Sixteen Questions About a Nanobody Interface

The target is the DUF4259 domain-containing protein from Alteromonadales.
Target sequence, numbered straight along the chain: MGAWGIGNFDNDSAGDWTYELGESSDLTVIENAINAVFEDDYIDSDIGCEALAAIDTLARVKGNFGKKDSYTENVDEWVSKYNFEPPKELIENAVKAAKAILGDQSELSDIWRATEYFDAWRIEVESVIERVGA
Starting nanobody, numbered the same way: QVQLQESGGGLVQPGGSLRLSCAASGSISRIIYNGWYRQAPGKQREQVATIFISGKINYADSVKGRFTISRDNAKNTVYLQMNSLKPEDTAVYYCNALTAMSSGGLDESWGQGTQVTVSS

Predicted complex (target, then binder):
Amino acid sequence: MGAWGIGNFDNDSAGDWTYELGESSDLTVIENAINAVFEDDYIDSDIGCEALAAIDTLARVKGNFGKKDSYTENVDEWVSKYNFEPPKELIENAVKAAKAILGDQSELSDIWRATEYFDAWRIEVESVIERVGA
Amino acid sequence: QVQLQESGGGLVQPGGSLRLSCAASGSISRIIYNGWYRQAPGKQREQVATIFISGKINYADSVKGRFTISRDNAKNTVYLQMNSLKPEDTAVYYCNALTAMSSGGLDESWGQGTQVTVSS
């Protein structure tokens, strides 16, 4: 997994996921990425990255945007095309998934904890939890 | 850049053992993670074992109790000791490394792979 920053769209796995999203016209791609978090006890880092991108996208669907840059363009364009009302259960699962990714059974958390960037990464994930839950 | 070279693969009978080695060279001081992955014909690459610079180790369920990952920091080499080998362990085994970049990113490096074949 390659990354150029700590943001939810600053990695190759998120980038690949956003192209999949761009081919979709419903919430299925978002739902699948979030649900994958709960399939195994130890969360693979690619699953974590895709889920965080999906959770961030869901926050944007609700109008609670984070940063906008070249890496969020596909997502922001997709969000602008549709006027979804996310089910309450999907929002609840998004929050649970992000908390699990921060937890002790998360490869992505283990990776960032091994770097000097862990606190910044954790704050970014906590921010998306707030935005998606708001 | 980090360069990785695997060795130690080969043909072995069921129940046998092999020890894979992954020697790292280049810009190795910021490696935070090493892993062993495998890919069988017609299957996706799967994680086998990982070791963090902290010493934390994780194993796939299919290899727990049979495989042991370890690191020799003096040699910049990561090992995979594979015991009680089964035909389903047949695959190309790849090592990787994850490096923390000063820019705030992560760089991933892969070896070329080494074939392990478990067959009578």
Every structure and every binding outcome described here is computed; none has been measured in a laboratory.

What happens when two residues in different loops both become asparagine: R30→N in CDR1 and F52→N in CDR2?

Result: The R30→N/F52→N variant is predicted to bind far worse than the starting design, which remains the best design so far. R30 had formed a salt bridge with target E116, and F52 had packed against target D110 and I111. N30 makes no lasting contact, and N52 only grazes D110 and A114. Y33 picks up packing on D110 and I111, but I32 loses I111 and A100 loses T115. A likely reason is that asparagine supplies neither arginine's charge nor phenylalanine's nonpolar surface. The two mutations were made together, so their shares can't be separated.

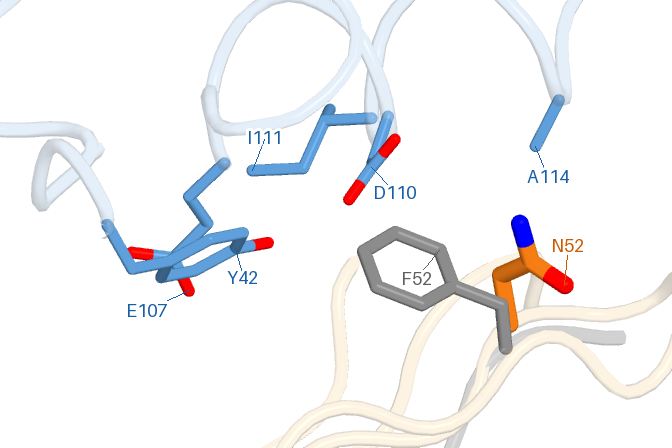
Close-up of F52→N, with the old side chain gray, the new one orange and target residues Y42, E107, D110, I111 and A114 blue. These views use one predicted model apiece and draw its polar contacts as dashes; the discussion ignores those that don't recur across predictions.

Does the side chain at position 58 matter? The mutation N58→G, in CDR2, removes it.

Result: The variant scores level with the best design so far, which is kept unchanged. N58 had hydrogen-bonded to target Y42 and packed against it, while G58 has no lasting contact with the target. Since both interactions vanish at no clear cost, the contact with Y42 probably adds little to the predicted binding of this design.

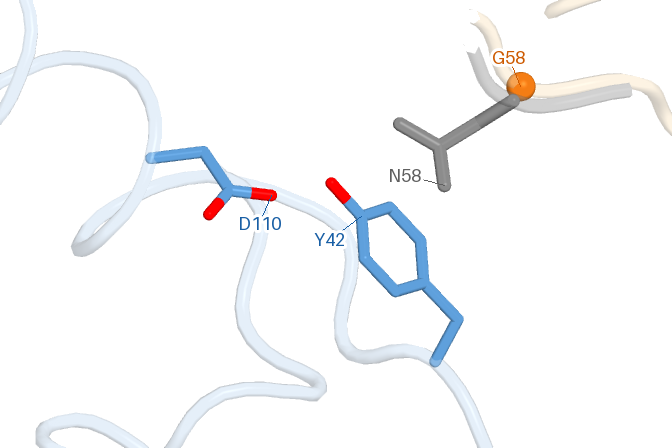
Close-up of N58→G, with target residues Y42 and D110.

Can the interface take a new acid in CDR2 and lose one in CDR3? This variant joins T50→D to E108→I.

Result: By the score it is far inferior to the best design so far, which stays in place. T50 had only brushed target E107. E108 had done more, with its side chain hydrogen-bonded to the backbone of target M1 and packed on that residue. The variant's modelled complex is too uncertain for its new contacts to be read. One plausible factor is that isoleucine's side chain can't form hydrogen bonds, but T50→D may also contribute, and nothing here separates the two.

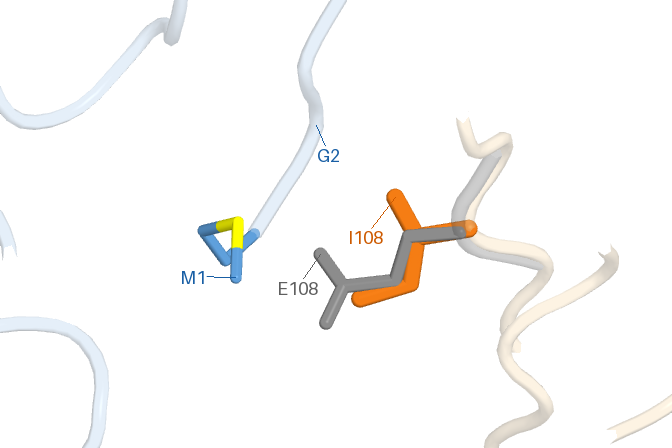
Close-up of E108→I, with the variant laid onto the earlier design's pose and target residues M1 and G2 shown.

How do two changes among nonpolar residues fare, I53→L in CDR2 with L98→W in CDR3?

Result: Predicted binding is much weaker, and the best design so far is still the starting one. I53 had touched target A114 only lightly, whereas L98 had packed on target I111. No dependable arrangement is predicted for the variant, so its contacts can't be compared. Tryptophan is much larger than leucine and may not fit in the space L98 occupied, though the pairing leaves I53→L as a possible contributor.

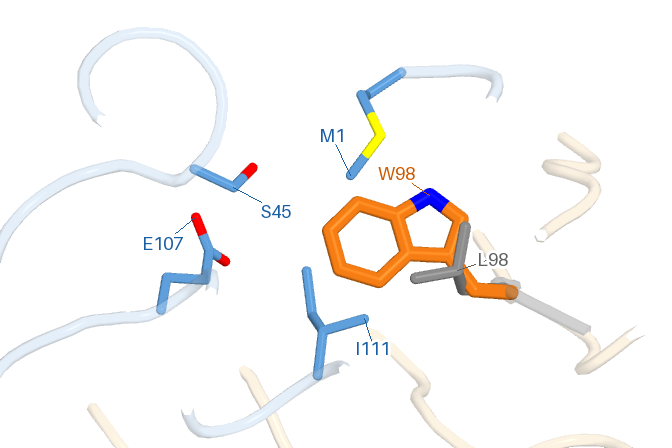
Close-up of L98→W, with target residues M1, S45, E107 and I111.

What if the changes are gentler: F52→Y in CDR2, which keeps the aromatic ring, and M101→L in CDR3?

Result: This variant is predicted to bind worse, and the best design so far does not change. Y52 still packs on target D110 and I111, as F52 did. L101 keeps the hydrogen bond that M101 made through its backbone to target Y117. The listed contacts therefore don't explain the drop, and the variant can't show which mutation is responsible.

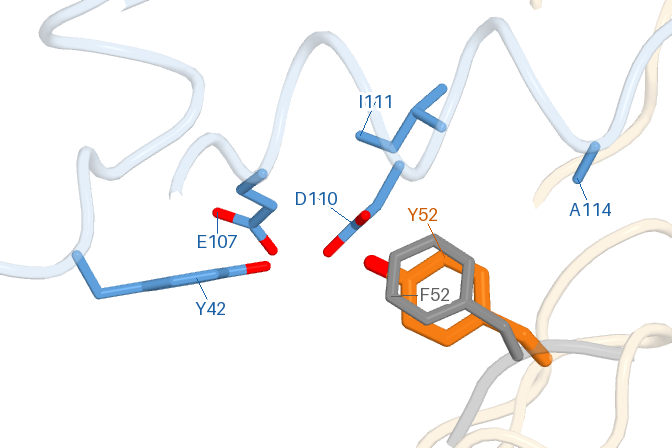
Close-up of F52→Y, with target residues Y42, E107, D110, I111 and A114.

What do a histidine in CDR2 and one extra methyl group in CDR3 do together? The mutations are N58→H and G104→A.

Result: The pair scores above the starting design and becomes the best design so far. H58 gives up N58's hydrogen bond to target Y42 but still packs on it. G104 had only skimmed several target residues, while A104 packs on G5 and Y117 and its backbone hydrogen-bonds to both. Y33 also gains packing on I111. Alanine's small nonpolar side chain may help position 104 settle against the target, but this variant alone can't divide the gain between the two mutations.

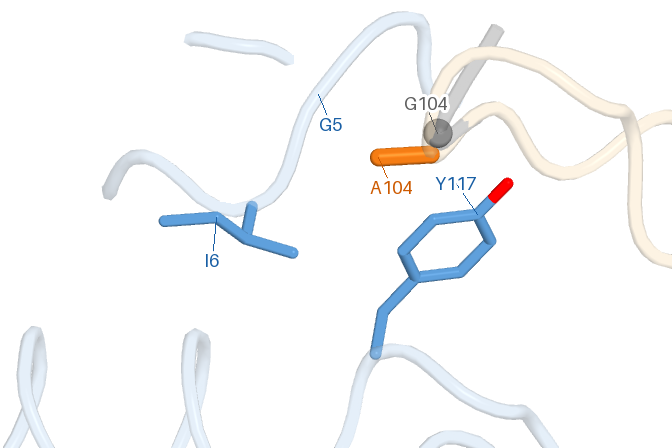
Close-up of G104→A, with target residues G5, I6 and Y117.

Can position 52 become small and polar while a neighbor of A104 becomes charged? The variant carries F52→S in CDR2 and G105→K in CDR3.

Result: It is predicted to be harmful, by a wide margin, and the N58→H/G104→A design remains the best design so far. F52 had packed on target D110 and I111, and G105 had lain lightly against A3 and W4. The model gives no trustworthy placement for the variant, so what S52 and K105 do is unknown. Serine has far less nonpolar surface than phenylalanine, which may be part of the problem; the bulky, charged lysine may be another part.

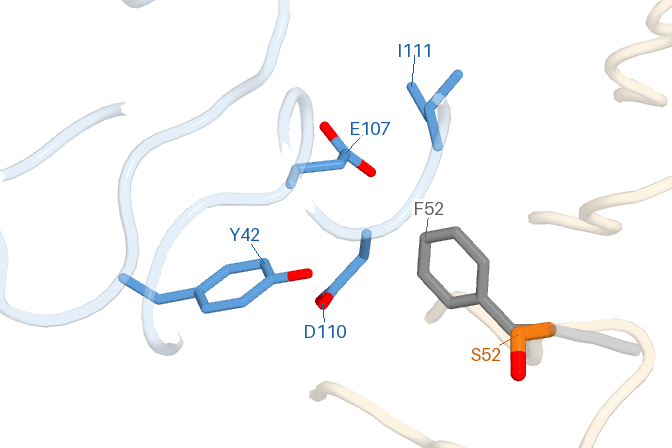
Close-up of F52→S, with the variant laid onto the earlier design's pose and target residues Y42, E107, D110 and I111 shown.

Would a larger nonpolar side chain help at position 100 in CDR3? Here A100→L is the only mutation.

Result: Predicted binding is stronger, and this variant is the new best design so far. A100 had made only slight contact with target T115, whereas L100 packs on both T115 and Y117. I32 loses its packing on A114 in exchange. Because the mutation stands alone, the gain belongs to it, probably through the extra nonpolar surface that leucine offers.

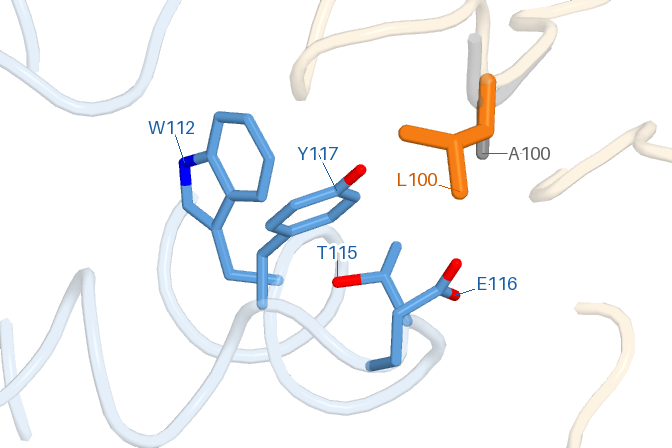
Close-up of A100→L, with target residues W112, T115, E116 and Y117.

Target E116 is acidic and close by, so could a positive charge do better at position 100? The mutation is L100→R.

Result: The variant scores far below the best design so far, which keeps L100. R100 does form a salt bridge with target E116 and still packs on T115, but it loses the packing on Y117. Meanwhile R30 loses its own salt bridge with E116. The new charge pairing thus seems to replace an old one rather than add to it, at the cost of a nonpolar contact. Smaller shifts follow in CDR1, where I32 trades T115 for A114 and Y33 trades I111 for E107.

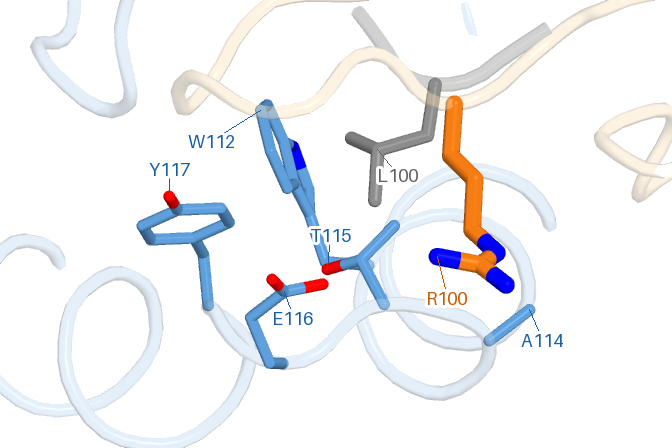
Close-up of L100→R, with target residues W112, A114, T115, E116 and Y117.

Could an aromatic side chain serve at the same place? This time the mutation is L100→Y.

Result: It is inferior by the score, and L100 stays in the best design so far. Y100 packs on target T115 and Y117 just as L100 did, so the direct contacts look preserved. The losses are nearby: R30 no longer forms its salt bridge with E116, and A104 no longer packs on G5. I32 gains A114, and the backbone of S102 gains a hydrogen bond to Y117. Tyrosine's larger, partly polar side chain may suit this spot less well than leucine.

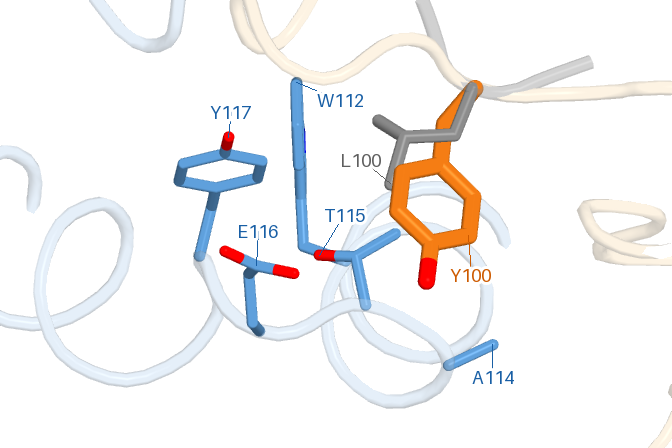
Close-up of L100→Y, with target residues W112, A114, T115, E116 and Y117.

How much does the methyl group at position 104 matter by itself? A104→G takes it away.

Result: The variant is predicted to bind worse, so the best design so far retains A104. A104 had packed on target G5, W112 and Y117 and shared a backbone hydrogen bond with G5. G104 only skims W112 and Y117, and the bond to G5 is gone. With no other mutation present, this is direct predicted support for alanine here, likely because glycine has no side chain to pack.

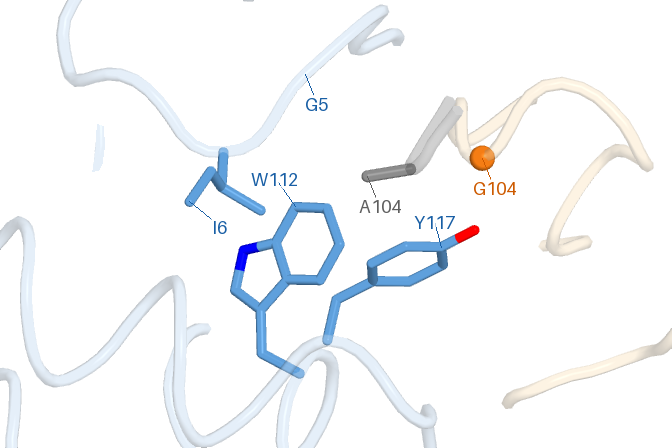
Close-up of A104→G, with target residues G5, I6, W112 and Y117.

What comes of trimming a nonpolar residue in CDR1 and enlarging a polar one in CDR2, with I32→V and S54→N?

Result: Together they are predicted to be helpful, and the variant becomes the best design so far. V32 keeps I32's packing on target I111 and T115. S54 had no lasting contact with the target, while N54 packs on A114. Asparagine's greater size may let it reach a residue that serine did not, but the two mutations were never tried apart.

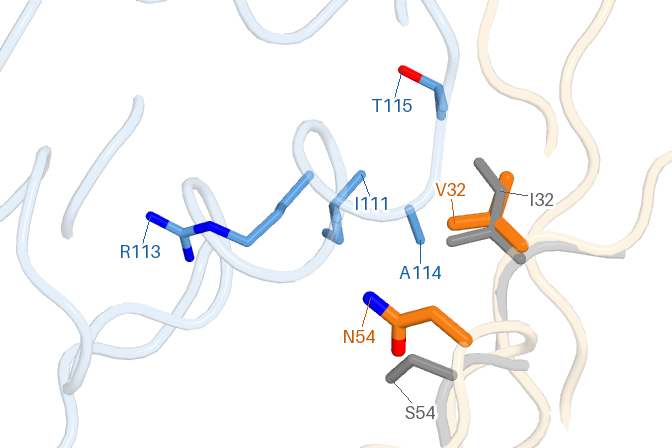
Close-up of I32→V and S54→N, with target residues I111, R113, A114 and T115.

Is arginine as good as lysine at position 56 in CDR2, and can position 105 in CDR3 be proline? The variant combines K56→R with G105→P.

Result: Predicted binding is far weaker, and the best design so far is unchanged. R56 reproduces all of K56's contacts: the salt bridge with target D110, the packing on it, and the side-chain hydrogen bond to the backbone of D104. P105 gains packing on W4, G5 and W112, yet A104 beside it loses its packing on G5, W112 and Y117. Proline's rigidity may disturb that neighbor, though the variant doesn't isolate either mutation.

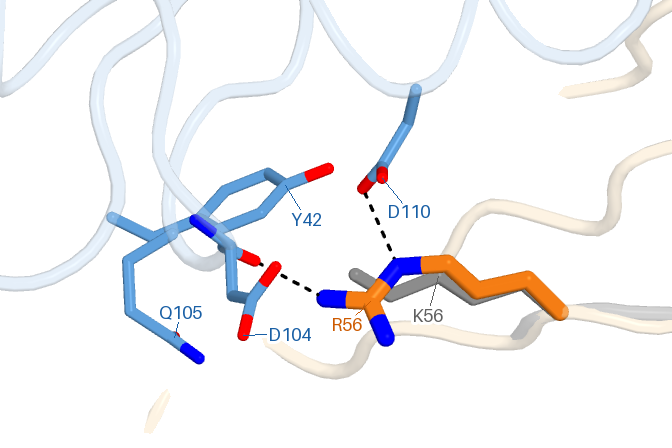
Close-up of K56→R, with target residues Y42, D104, Q105 and D110.

What if the ring at position 33 in CDR1 is lost along with the methyl at 104? The mutations are Y33→L and A104→G.

Result: The variant scores below the best design so far, which is carried on as before. L33 still packs on target I111, as Y33 did. G104 is left with only light contact with G5, W112 and Y117, and N54 loses its packing on A114. The missing methyl group is a reasonable suspect, since A104→G alone was also predicted to be harmful, but the effect of Y33→L remains unknown.

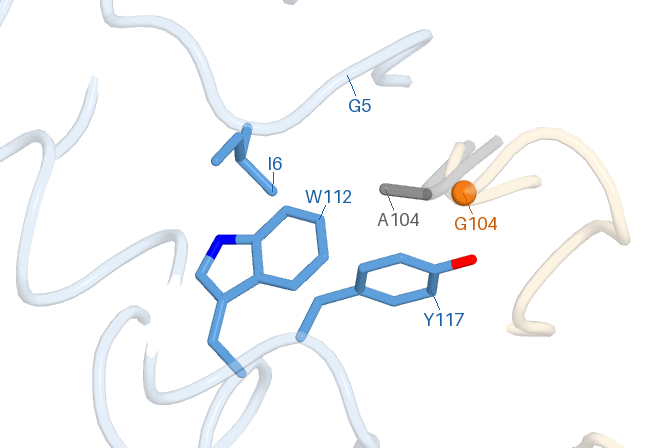
Close-up of A104→G, with target residues G5, I6, W112 and Y117.

Can tyrosine stand in for the arginine of CDR1 while CDR2 takes a longer nonpolar residue? This is R30→Y with N54→M.

Result: The pair is predicted to bind far worse, leaving the best design so far in place. Y30 forms a hydrogen bond to the backbone of target A114, but the salt bridge between R30 and E116 is lost. M54 packs on A114 as N54 did, and V32 loses its packing on T115. Uncharged tyrosine can't replace arginine's charge pairing, which may account for some of the drop.

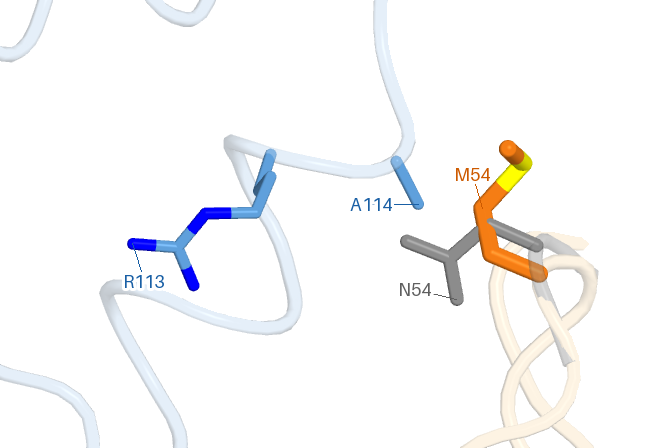
Close-up of N54→M, with target residues R113 and A114.

Finally, what do an acid in CDR2 and a larger ring in CDR3 bring, with N54→D and L106→F?

Result: The variant is inferior by the score, and the best design so far stands. D54 gains a salt bridge with target R113 but loses N54's packing on A114. F106 touches more of the target than L106 did, adding M1 and T115 to A3, I111 and W112, yet it loses the backbone hydrogen bond with A3. V32 also loses T115, and E108 its packing on M1. Phenylalanine's bulk may unsettle these neighbors, but either mutation could be to blame.

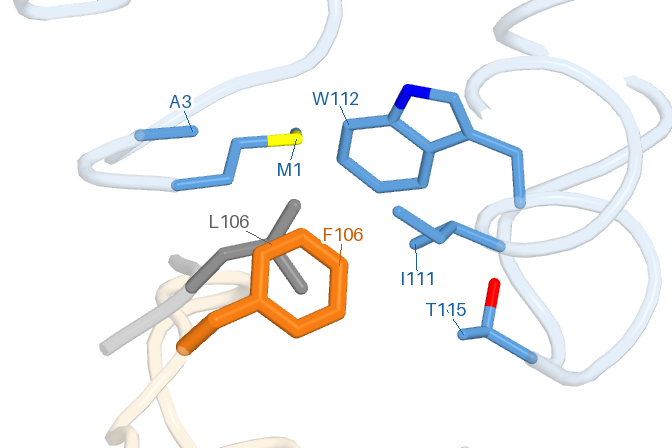
Close-up of L106→F, with target residues M1, A3, I111, W112 and T115.

The overall best is therefore the variant from the I32→V/S54→N step, which carries I32→V, S54→N, N58→H, A100→L and G104→A. It is predicted to bind far better than the starting design.
Final sequence: QVQLQESGGGLVQPGGSLRLSCAASGSISRIVYNGWYRQAPGKQREQVATIFINGKIHYADSVKGRFTISRDNAKNTVYLQMNSLKPEDTAVYYCNALTLMSSAGLDESWGQGTQVTVSS

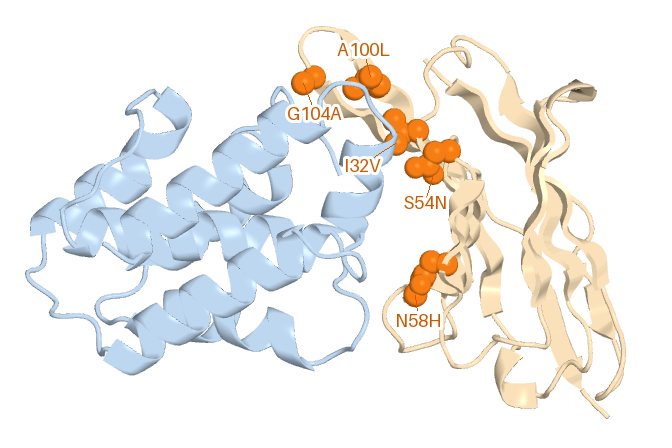
The whole final complex, with the target pale blue, the binder pale orange and the side chains that differ from the start shown as orange spheres.

What does this target want from a binder? The predictions favor nonpolar side chains around target I111, with charged groups placed to meet its acids. The clearest evidence is at positions 100 and 104, where mutations were tried singly. Position 100 favors leucine, which packs on T115 and Y117; alanine, arginine and tyrosine all score lower. Position 104 favors alanine over glycine, resting against G5, W112 and Y117.

Elsewhere the lessons are more tentative, because mutations came in pairs. Phenylalanine at 52 is worth keeping against D110 and I111, since every variant with asparagine, serine or tyrosine there fared worse. Arginine at 30 is best kept for its salt bridge with E116, as both variants lacking it fell far behind. Leucine at 98 and 106 and glutamate at 108 also look sensible to retain. Lysine at 56 pairs with D110; arginine makes the same contacts, but its own effect is unresolved. Valine at 32 and asparagine at 54 are favored as a pair. Position 58 looks forgiving, since glycine there changed little.

The predictions advise against replacing the nonpolar residue at 52 with a small polar one, and against putting a charge at 100 to chase E116 when R30 already pairs with it. They also suggest caution with lysine or proline at 105, next to the closely fitted A104. A new contact is no guarantee of a better design: several variants gained one and still scored lower.